What makes a better nanobody against DsrE

The target is the archaeal sulfur reduction protein DsrE: MNQTDFYLLGEVMKNIAVIIRNSPFNTIKNSEGLRMSVGLTLKDDKVTVVFMDNGVWSATKLNPEVINAPDTEKQFSALKMLNCKIIADAQSLEERNISKTLDFITIKNREEISKLIAESDIVIPF

The starting nanobody, numbered sequentially along its chain, is: QVQLQESGGGLVQAGGSLRLSCAASGTGSRILFSGWYRQAPGKERELVAGIKISGRTKYADSVKGRFTISRDNAKNTVYLQMNSLKPEDTAVYYCAVLVQSRWYSDDLFNYWGQGTQVTVSS

The predicted pose of the binder on its target:
């Protein structure tokens, strides 16, 4: 065990950015990212979920049967209950002509998201 | 299926105290998080205090130092001790829990109480 490992053992809470870039269609990856975010928040880490690129489709109202993907309503309900911040990238939304998102999701620009990522202790891509 | 029974609300003068209780039945499920939320007329529901399965707590800035959340795991009951009450604390208070099903470790369910009125008169 090196000194870096001892330092990490002393941390109480970590700022974690979970970046979801994959499309929600025909996949479980988005639901896996949301489920991990719930688990990390329950383990006392500060988690921010960020939808970028094709991941921003998860910030819209979707029918699980139509998109052939798991229903994420339970994960969103848990994240809301836990006051976990959920962000969608404004540029990715504009590029996809998405004008309406779920009301609990915060829209931020690329500069704000870059700052959030730079300030995070851990970044987990999905 | 979990059911929540809230009690302890009522009318109290400013500066007074109340203790809210939330008893959970359906003990086959593991409670991961318990929270007290409030909603005043015309406002959005907000988290007042929460306690995670780890025992770590969280409070809204407006209630820090005045409210204390606690739990009795043997009774599956969560309490909110509300001291130094102010008229702006007037709201319907809701208990809610996030539970993990014993049958599926990844299945999460949330349950909400019906709410209890707290009214703080000046």
């Amino acid at each position: 065990m090196n000194q870096t490992d001892f330092y990490l053992l002393g941390e109480v809470m970590k700022n974690i950015a979970v970046i979801i870039r994959n499309s929600p269609f025909n996949t479980i990856k988005n639901s896996e990212g949301l489920r991990m975010s719930v688990g990390l928040t329950l383990k006392d880490d500060k988690v921010t979920v960020v939808f970028m690129d094709n991941g921003v489709w998860s910030a819209t109202k979707l029918n699980p049967e139509v998109i052939n993907a798991p229903d994420t309503e339970k994960q969103f309900s848990a994240l809301k209950m836990l006051n976990c911040k959920i962000i969608a990238d404004a540029q990715s939304l504009e590029e996809r002509n998405i004008s309406k998102t779920l009301d609990f999701i915060t829209i931020k620009n690329r500069e704000e998201i870059s700052k959030l990522i730079a300030e995070s202790d851990i970044v987990i891509p999905f | 299926q979990v059911q929540l029974q809230e009690s302890g609300g009522g009318l109290v003068q400013a500066g007074g105290s109340l203790r809210l209780s939330c008893a959970a039945s359906g003990t086959g499920s593991r409670i991961l998080f318990s929270g007290w939320y409030r909603q005043a007329p015309g406002k959005e529901r907000e988290l007042v205090a929460g306690i995670k399965i780890s025992g770590r707590t969280k409070y809204a800035d407006s209630v820090k130092g005045r409210f204390t959340i606690s739990r009795d795991n043997a009774k599956n009951t969560v309490y909110l001790q509300m001291n130094s009450l102010k008229p702006e604390d007037t709201a319907v208070y809701y208990c809610a829990v996030l539970v993990q099903s014993r049958w599926y470790s990844d299945d999460l369910f949330n349950y909400w109480g019906q709410g209890t009125q707290v009214t703080v008169s000046s």

All structures and binding effects described here come from computer prediction, not from experiments at the bench.

Round 1. Q: How would binding shift if the nanobody took on L32I, F33I and N110K? A: It is predicted to weaken sharply. In CDR1, L32 rests against target L42 and F33 against target M81 and L82, while N110 in CDR3 also meets M81. The variant has no reliable placement. Branched isoleucines may fit this greasy patch poorly, or lysine may bring an unwelcome charge. The starting design remains the current lead.

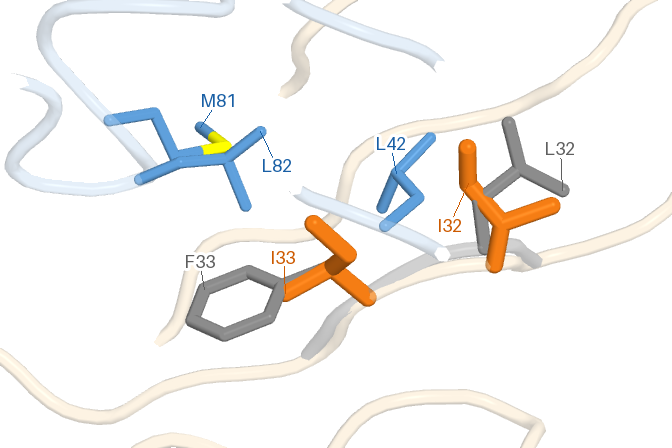
Binder mutations F33I and L32I are overlaid on the starting pose near L42, M81 and L82, with old side chains gray, new ones orange and target residues blue. Dashes in these pictures mark polar contacts in a single prediction; a bond that most other predictions lack is treated as absent in the text.

Round 2. Q: What do R56W, L108I and N110A do to affinity? A: They leave predicted affinity about the same, and none is kept. In CDR2, W56 still lies against target D44 but gives up arginine's salt bridge. In CDR3, I108 is as marginal as the leucine, and A110 only grazes target S77 and M81. Among other shifts, the salt bridge to target R35 passes from binder D106 to D107. The bridge to D44 looks dispensable, though the other changes may compensate.

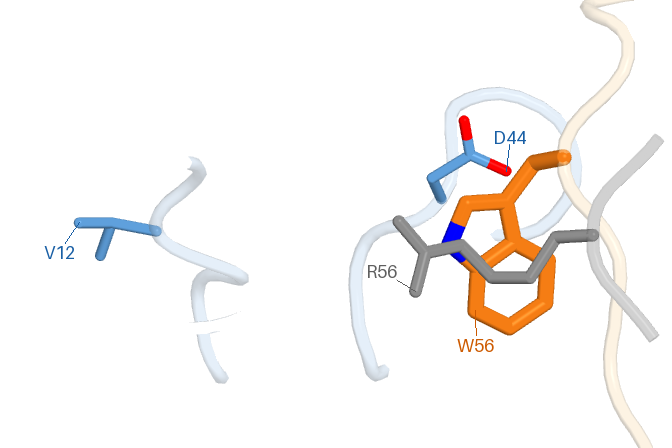
Binder R56W is shown with target V12 and D44.

Round 3. Q: Would F33V, L98V and L108G help or hurt the interaction? A: They are expected to hurt badly, and are dropped. No dependable complex emerges. F33 and CDR3's L98 both cover target M81 and L82, with L98 also reaching A78. Valines plausibly fall short of this nonpolar surface, while glycine at the lightly engaged position 108 could loosen the loop.

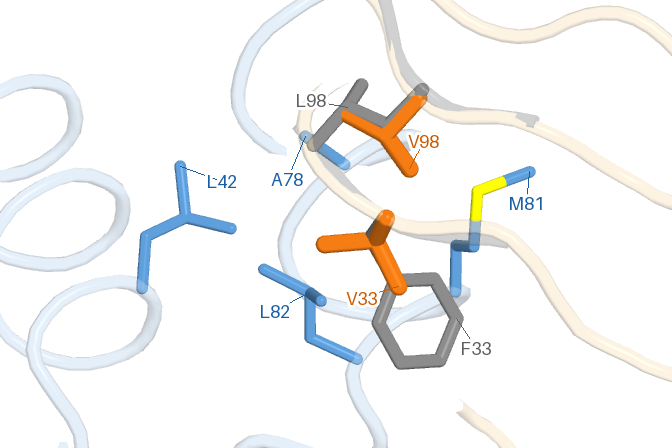
Binder L98V and F33V are overlaid on the lead's pose beside target L42, A78, M81 and L82.

Round 4. Q: How would binding respond to F33L, R56G and D106T? A: It would probably become far weaker, so the lead stands. The variant cannot be positioned with confidence. It removes the aromatic ring over target M81 and L82, along with the charges that pair R56 with target D44 and CDR3's D106 with target R35. Any of these losses could contribute.

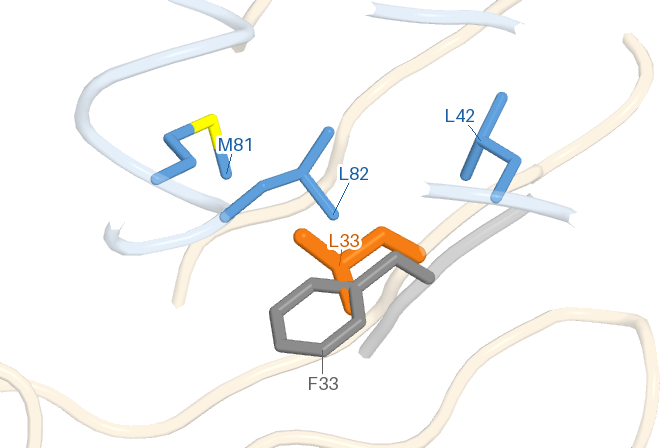
Binder F33L is shown with target L42, M81 and L82.

Round 5. Q: What does A96L do to affinity? A: It lowers predicted affinity steeply and is discarded. A96, at the base of CDR3, just brushes target M81. With leucine as the only change, there is no longer a trustworthy binding arrangement. The likely reason is crowding, either against M81 or within the nanobody itself.

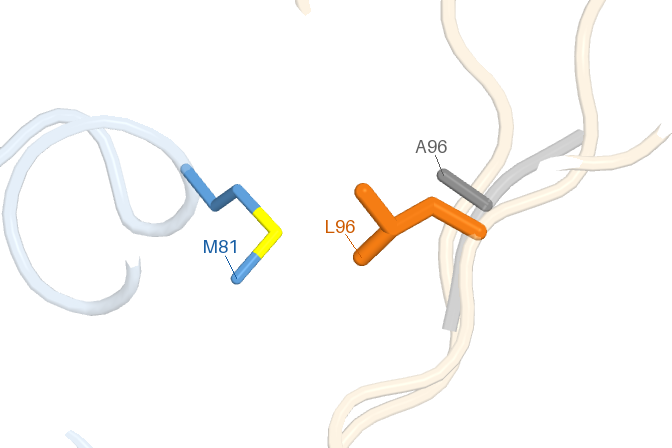
Binder A96L is shown with target M81.

Round 6. Q: Would R56H, F109N and N110P help or hurt? A: Neither, really, according to the prediction, and the lead is unchanged. H56 replaces the salt bridge to target D44 with a hydrogen bond. In CDR3, N109 hydrogen-bonds to target K74, which phenylalanine merely leaned on, and P110 nestles against target S77 and M81. These pairings are chemically reasonable but bring no net gain together.

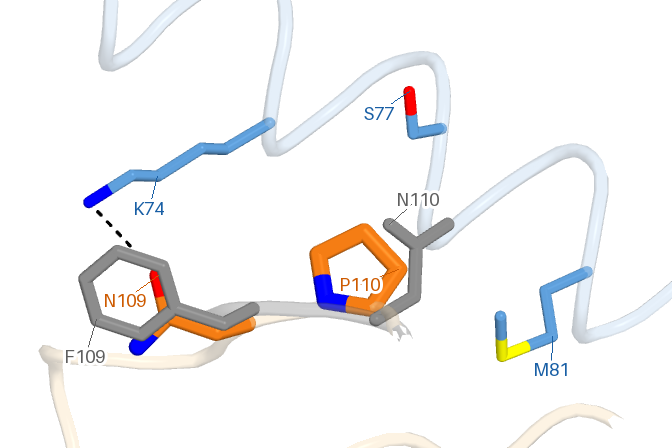
Binder N110P and F109N are shown with target K74, S77 and M81.

Round 7. Q: How would binding shift with K52L, R56S and N110S? A: It would probably strengthen, and this variant becomes the current lead. CDR2's K52 gives up a salt bridge with target D44 and a hydrogen bond to the backbone of T41; leucine instead settles against target L42 and D44. S56 hydrogen-bonds to D44, and S110 hydrogen-bonds to target S77 while still meeting M81. Extra nonpolar cover and short polar groups may suit this surface better than long, flexible charges, though no mutation can be credited alone.

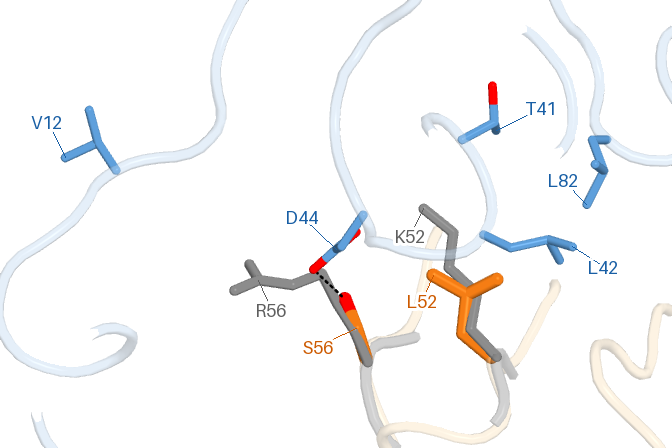
Binder K52L and R56S are shown with target V12, T41, L42, D44 and L82.

Round 8. Q: What do S54T, R102V and D107E do to affinity? A: Computed affinity stays about where it is, and they are not adopted. In CDR2, S54 has no lasting contact in this lead, and threonine only skims target L42 and D44. CDR3 position 102 makes no consistent contact as either residue. E107 preserves the salt bridge that D107 now makes with target K74, suggesting that either acid serves.

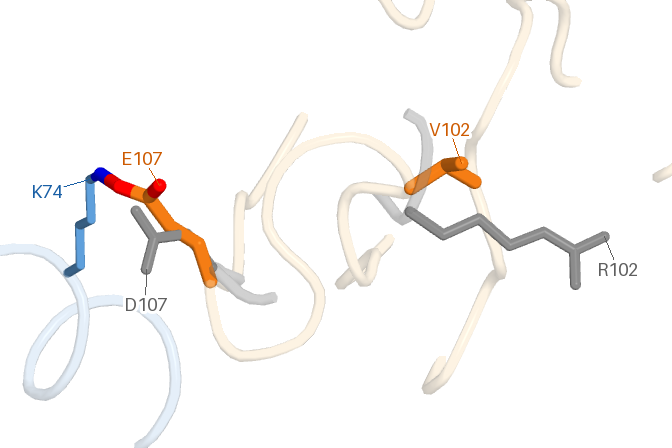
Binder D107E and R102V are shown with target K74.

Round 9. Q: Would F33D, L98V and Y111R help or hurt? A: They are predicted to hurt greatly, and the lead holds. No convincing docking remains. Aspartate would put a charge against target M81 and L82, and valine shortens a side chain that now spans target L42, A78, M81 and L82. Y111R adds another charge in CDR3, where tyrosine lightly touches M81. Disruption of the hydrophobic patch is a reasonable inference.

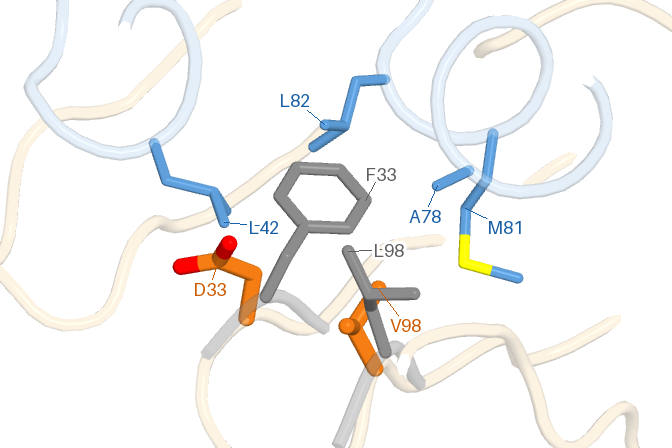
Binder L98V and F33D are overlaid on the lead's pose beside target L42, A78, M81 and L82.

Round 10. Q: How would binding change with L32D, S56Y and D107V? A: It would likely weaken a great deal, so all are rejected. The modelled placement becomes unreliable. The mutations put an acid beside nonpolar target L42, replace the serine bonded to target D44 and remove the charge paired with target K74. Since position 56 accepts tryptophan in round 2, tyrosine's bulk is a less obvious suspect than the other changes.

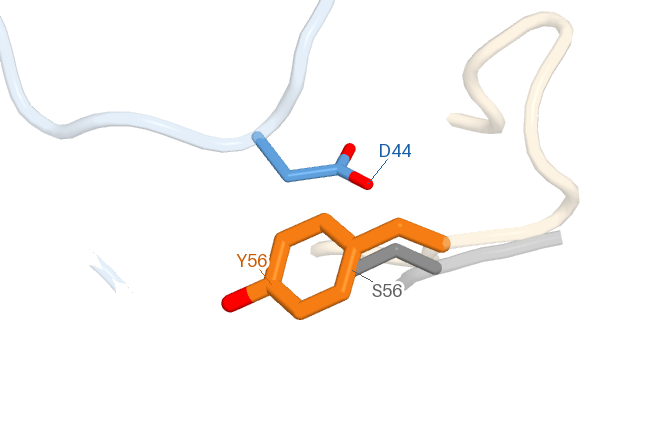
Binder S56Y is shown with target D44.

Round 11. Q: What do F33D, L52A and L98V do to affinity? A: They cut predicted affinity heavily and are not kept. Again the complex has no credible arrangement. Besides repeating round 9's changes over target M81 and L82, this variant trims away most of the leucine resting on target L42 and D44. Because the shared pair accompanies both large drops, little can be learned about L52A itself.

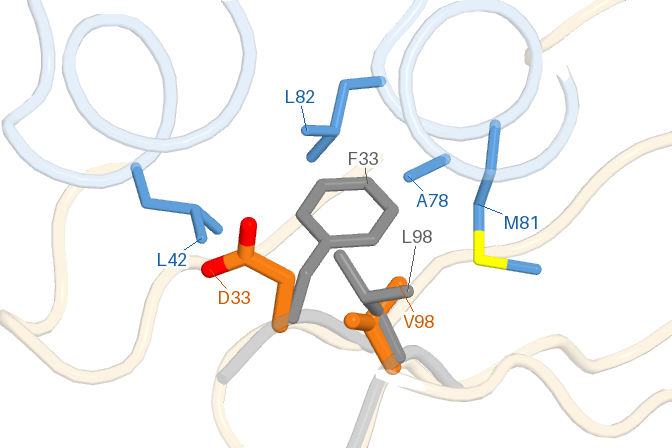
Binder L98V and F33D are superimposed on the lead's pose near target L42, A78, M81 and L82.

Round 12. Q: Would A96D, L98Y and S110W help or hurt? A: The prediction is that they hurt severely, leaving the lead in place. All three positions touch target M81 in the lead, and S110 also bonds to target S77. The variant finds no well-defined fit. An acid and two large aromatics probably overload this close-fitting region, consistent with the crowding suspected for A96L.

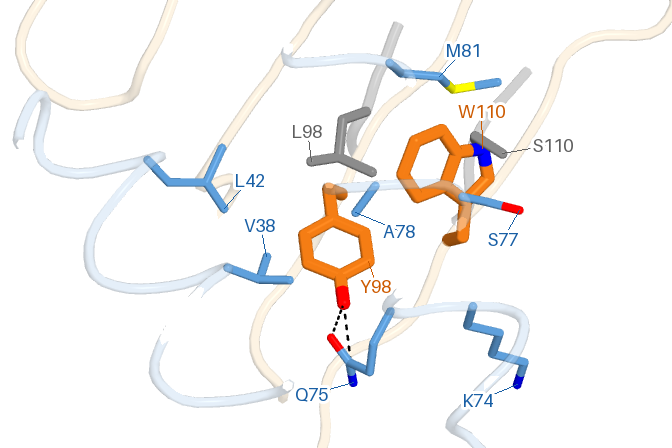
Binder L98Y and S110W are shown with target V38, L42, K74, Q75, S77, A78 and M81.

Round 13. Q: How would binding shift with F33L, L52I and V97L? A: It would likely weaken, and the variant is set aside. L33 still meets target M81 and L82, while I52 keeps target L42 but loses D44. CDR3 position 97 remains at the fringe of M81. The unchanged binder L98 loses contact with target L42 and L82, hinting that even conservative swaps can unsettle neighboring side chains.

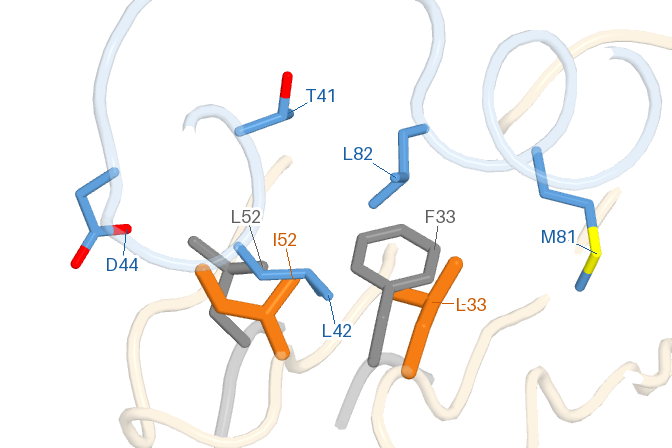
Binder L52I and F33L are shown with target T41, L42, D44, M81 and L82.

Round 14. Q: What do K58T, S101G and L108V do to affinity? A: They raise predicted affinity, giving a new lead. L108 only grazes target V38 and K74, whereas valine sits firmly against V38, a good nonpolar match. Binder L98 meanwhile loses target L42. Positions 58 in CDR2 and 101 in CDR3 have no persistent contact before or after. V108 is the most visible explanation, but the other mutations could act through loop shape or charge.

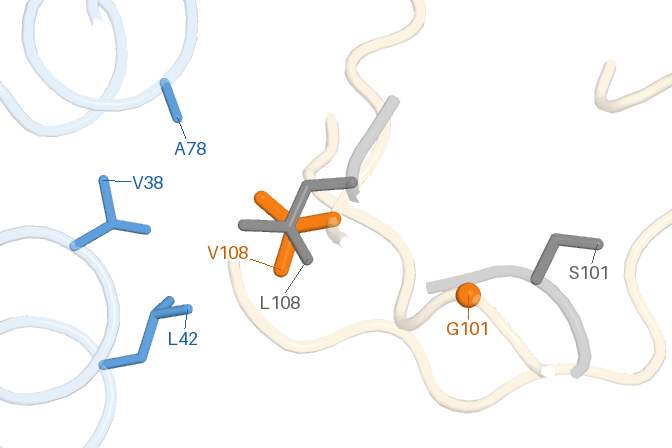
Binder L108V and S101G are shown with target V38, L42 and A78.

Round 15. Q: Would F33M help or hurt? A: It is expected to hurt and is not retained. Methionine touches the same target residues, M81 and L82, so the contacts alone do not explain the decline. A flat, rigid ring may fill the space better than a flexible chain.

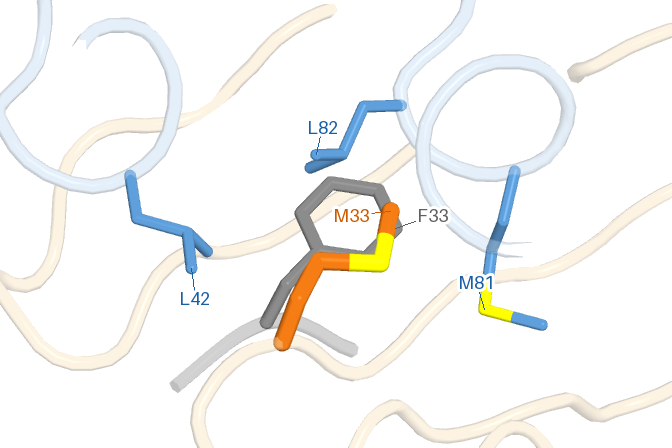
Binder F33M is shown with target L42, M81 and L82.

Round 16. Q: How would binding respond to F109N alone? A: It would probably strengthen, and this becomes the current lead. F109 has no stable contact by now, while asparagine hydrogen-bonds to target K74, its amide oxygen being a natural partner for lysine. Binder Y104 also comes to rest against target R35 and hydrogen-bonds to target D71, suggesting that CDR3 settles differently. The same mutation brings no net gain in round 6, so its benefit may depend on the surrounding residues.

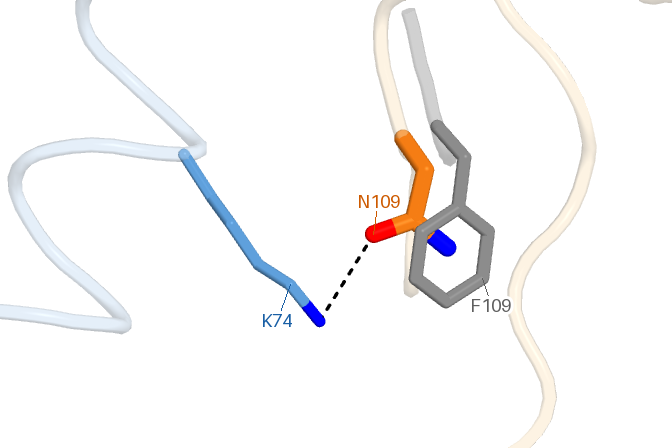
Binder F109N is shown with target K74.

Round 17. Q: What does F33P do to affinity? A: It lowers predicted affinity drastically and is rejected. This single change leaves the nanobody without a reliable position on the target. Proline cannot reproduce the aromatic cover over target M81 and L82, and it may also distort the CDR1 backbone.

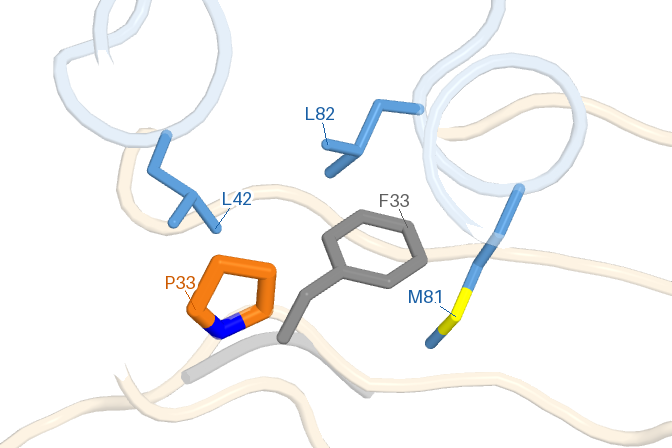
Binder F33P is shown with target L42, M81 and L82.

Round 18. Q: Would L52V, D107Y and S110K help or hurt? A: They are computed to hurt badly, so the lead stays. No secure arrangement is found. Valine has less reach toward target L42 and D44, tyrosine cannot keep the salt bridge with target K74, and lysine puts a long, charged chain beside target M81. Lysine at 110 also features in round 1's large drop, but is never tested alone.

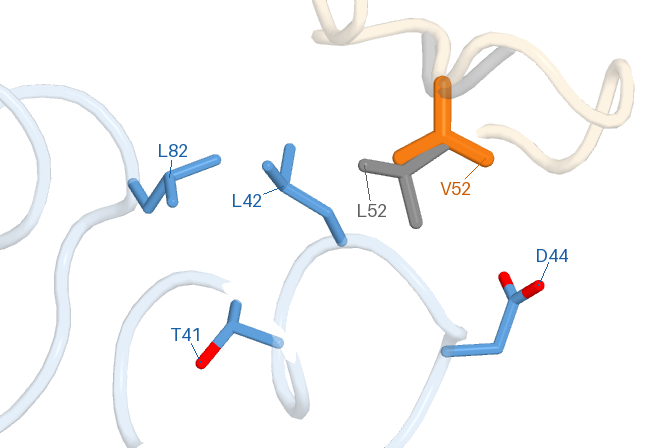
Binder L52V is overlaid on the lead's pose beside target T41, L42, D44 and L82.

The best design overall is the lead from round 16, carrying K52L, R56S, K58T, S101G, L108V, F109N and N110S. It is predicted to bind far better than the start, with a confidently modelled interface: QVQLQESGGGLVQAGGSLRLSCAASGTGSRILFSGWYRQAPGKERELVAGILISGSTTYADSVKGRFTISRDNAKNTVYLQMNSLKPEDTAVYYCAVLVQGRWYSDDVNSYWGQGTQVTVSS

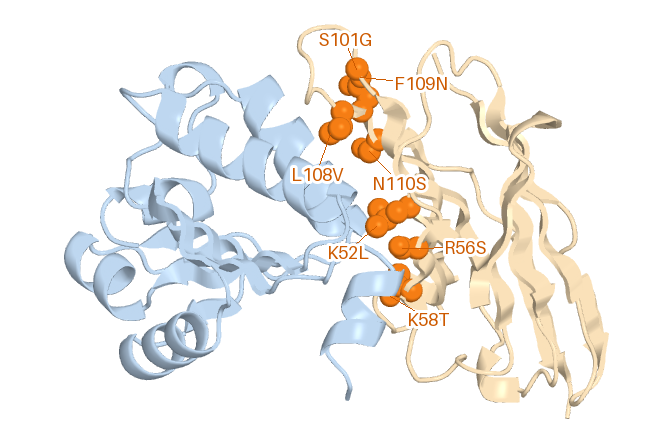
The final complex is shown with the target pale blue, the binder pale orange and side chains that differ from the start as orange spheres.

What does DsrE want from a binder? The predictions favor close-fitting nonpolar cover over its helical residues L42, A78, M81 and L82, supplied by binder L32, F33, L52 and L98. The evidence is clearest for F33: methionine and proline each fare worse alone, and no variant replacing it holds level. Target M81 is also surrounded by binder A96, S110 and framework W112, while framework Y37 hydrogen-bonds to its backbone and L47 meets target N83. Small residues are favored at binder positions 96 and 110, and valine at 108 fits target V38.

Around this patch, the predictions favor matched polar groups. Binder S54 and S56 hydrogen-bond to target loop residue D44, which does not appear to need a positive partner. Binder D106 pairs with target R35, an acid at 107 and N109 engage target K74, and Y104 links target R35 and D71.

The changes to avoid are replacing F33 and enlarging A96. With less certainty, because they are tested only in combination, the predictions also disfavor charges in the hydrophobic patch, shortening L52 or L98, bulky residues at 98 or 110, and losing the acids at 106 and 107.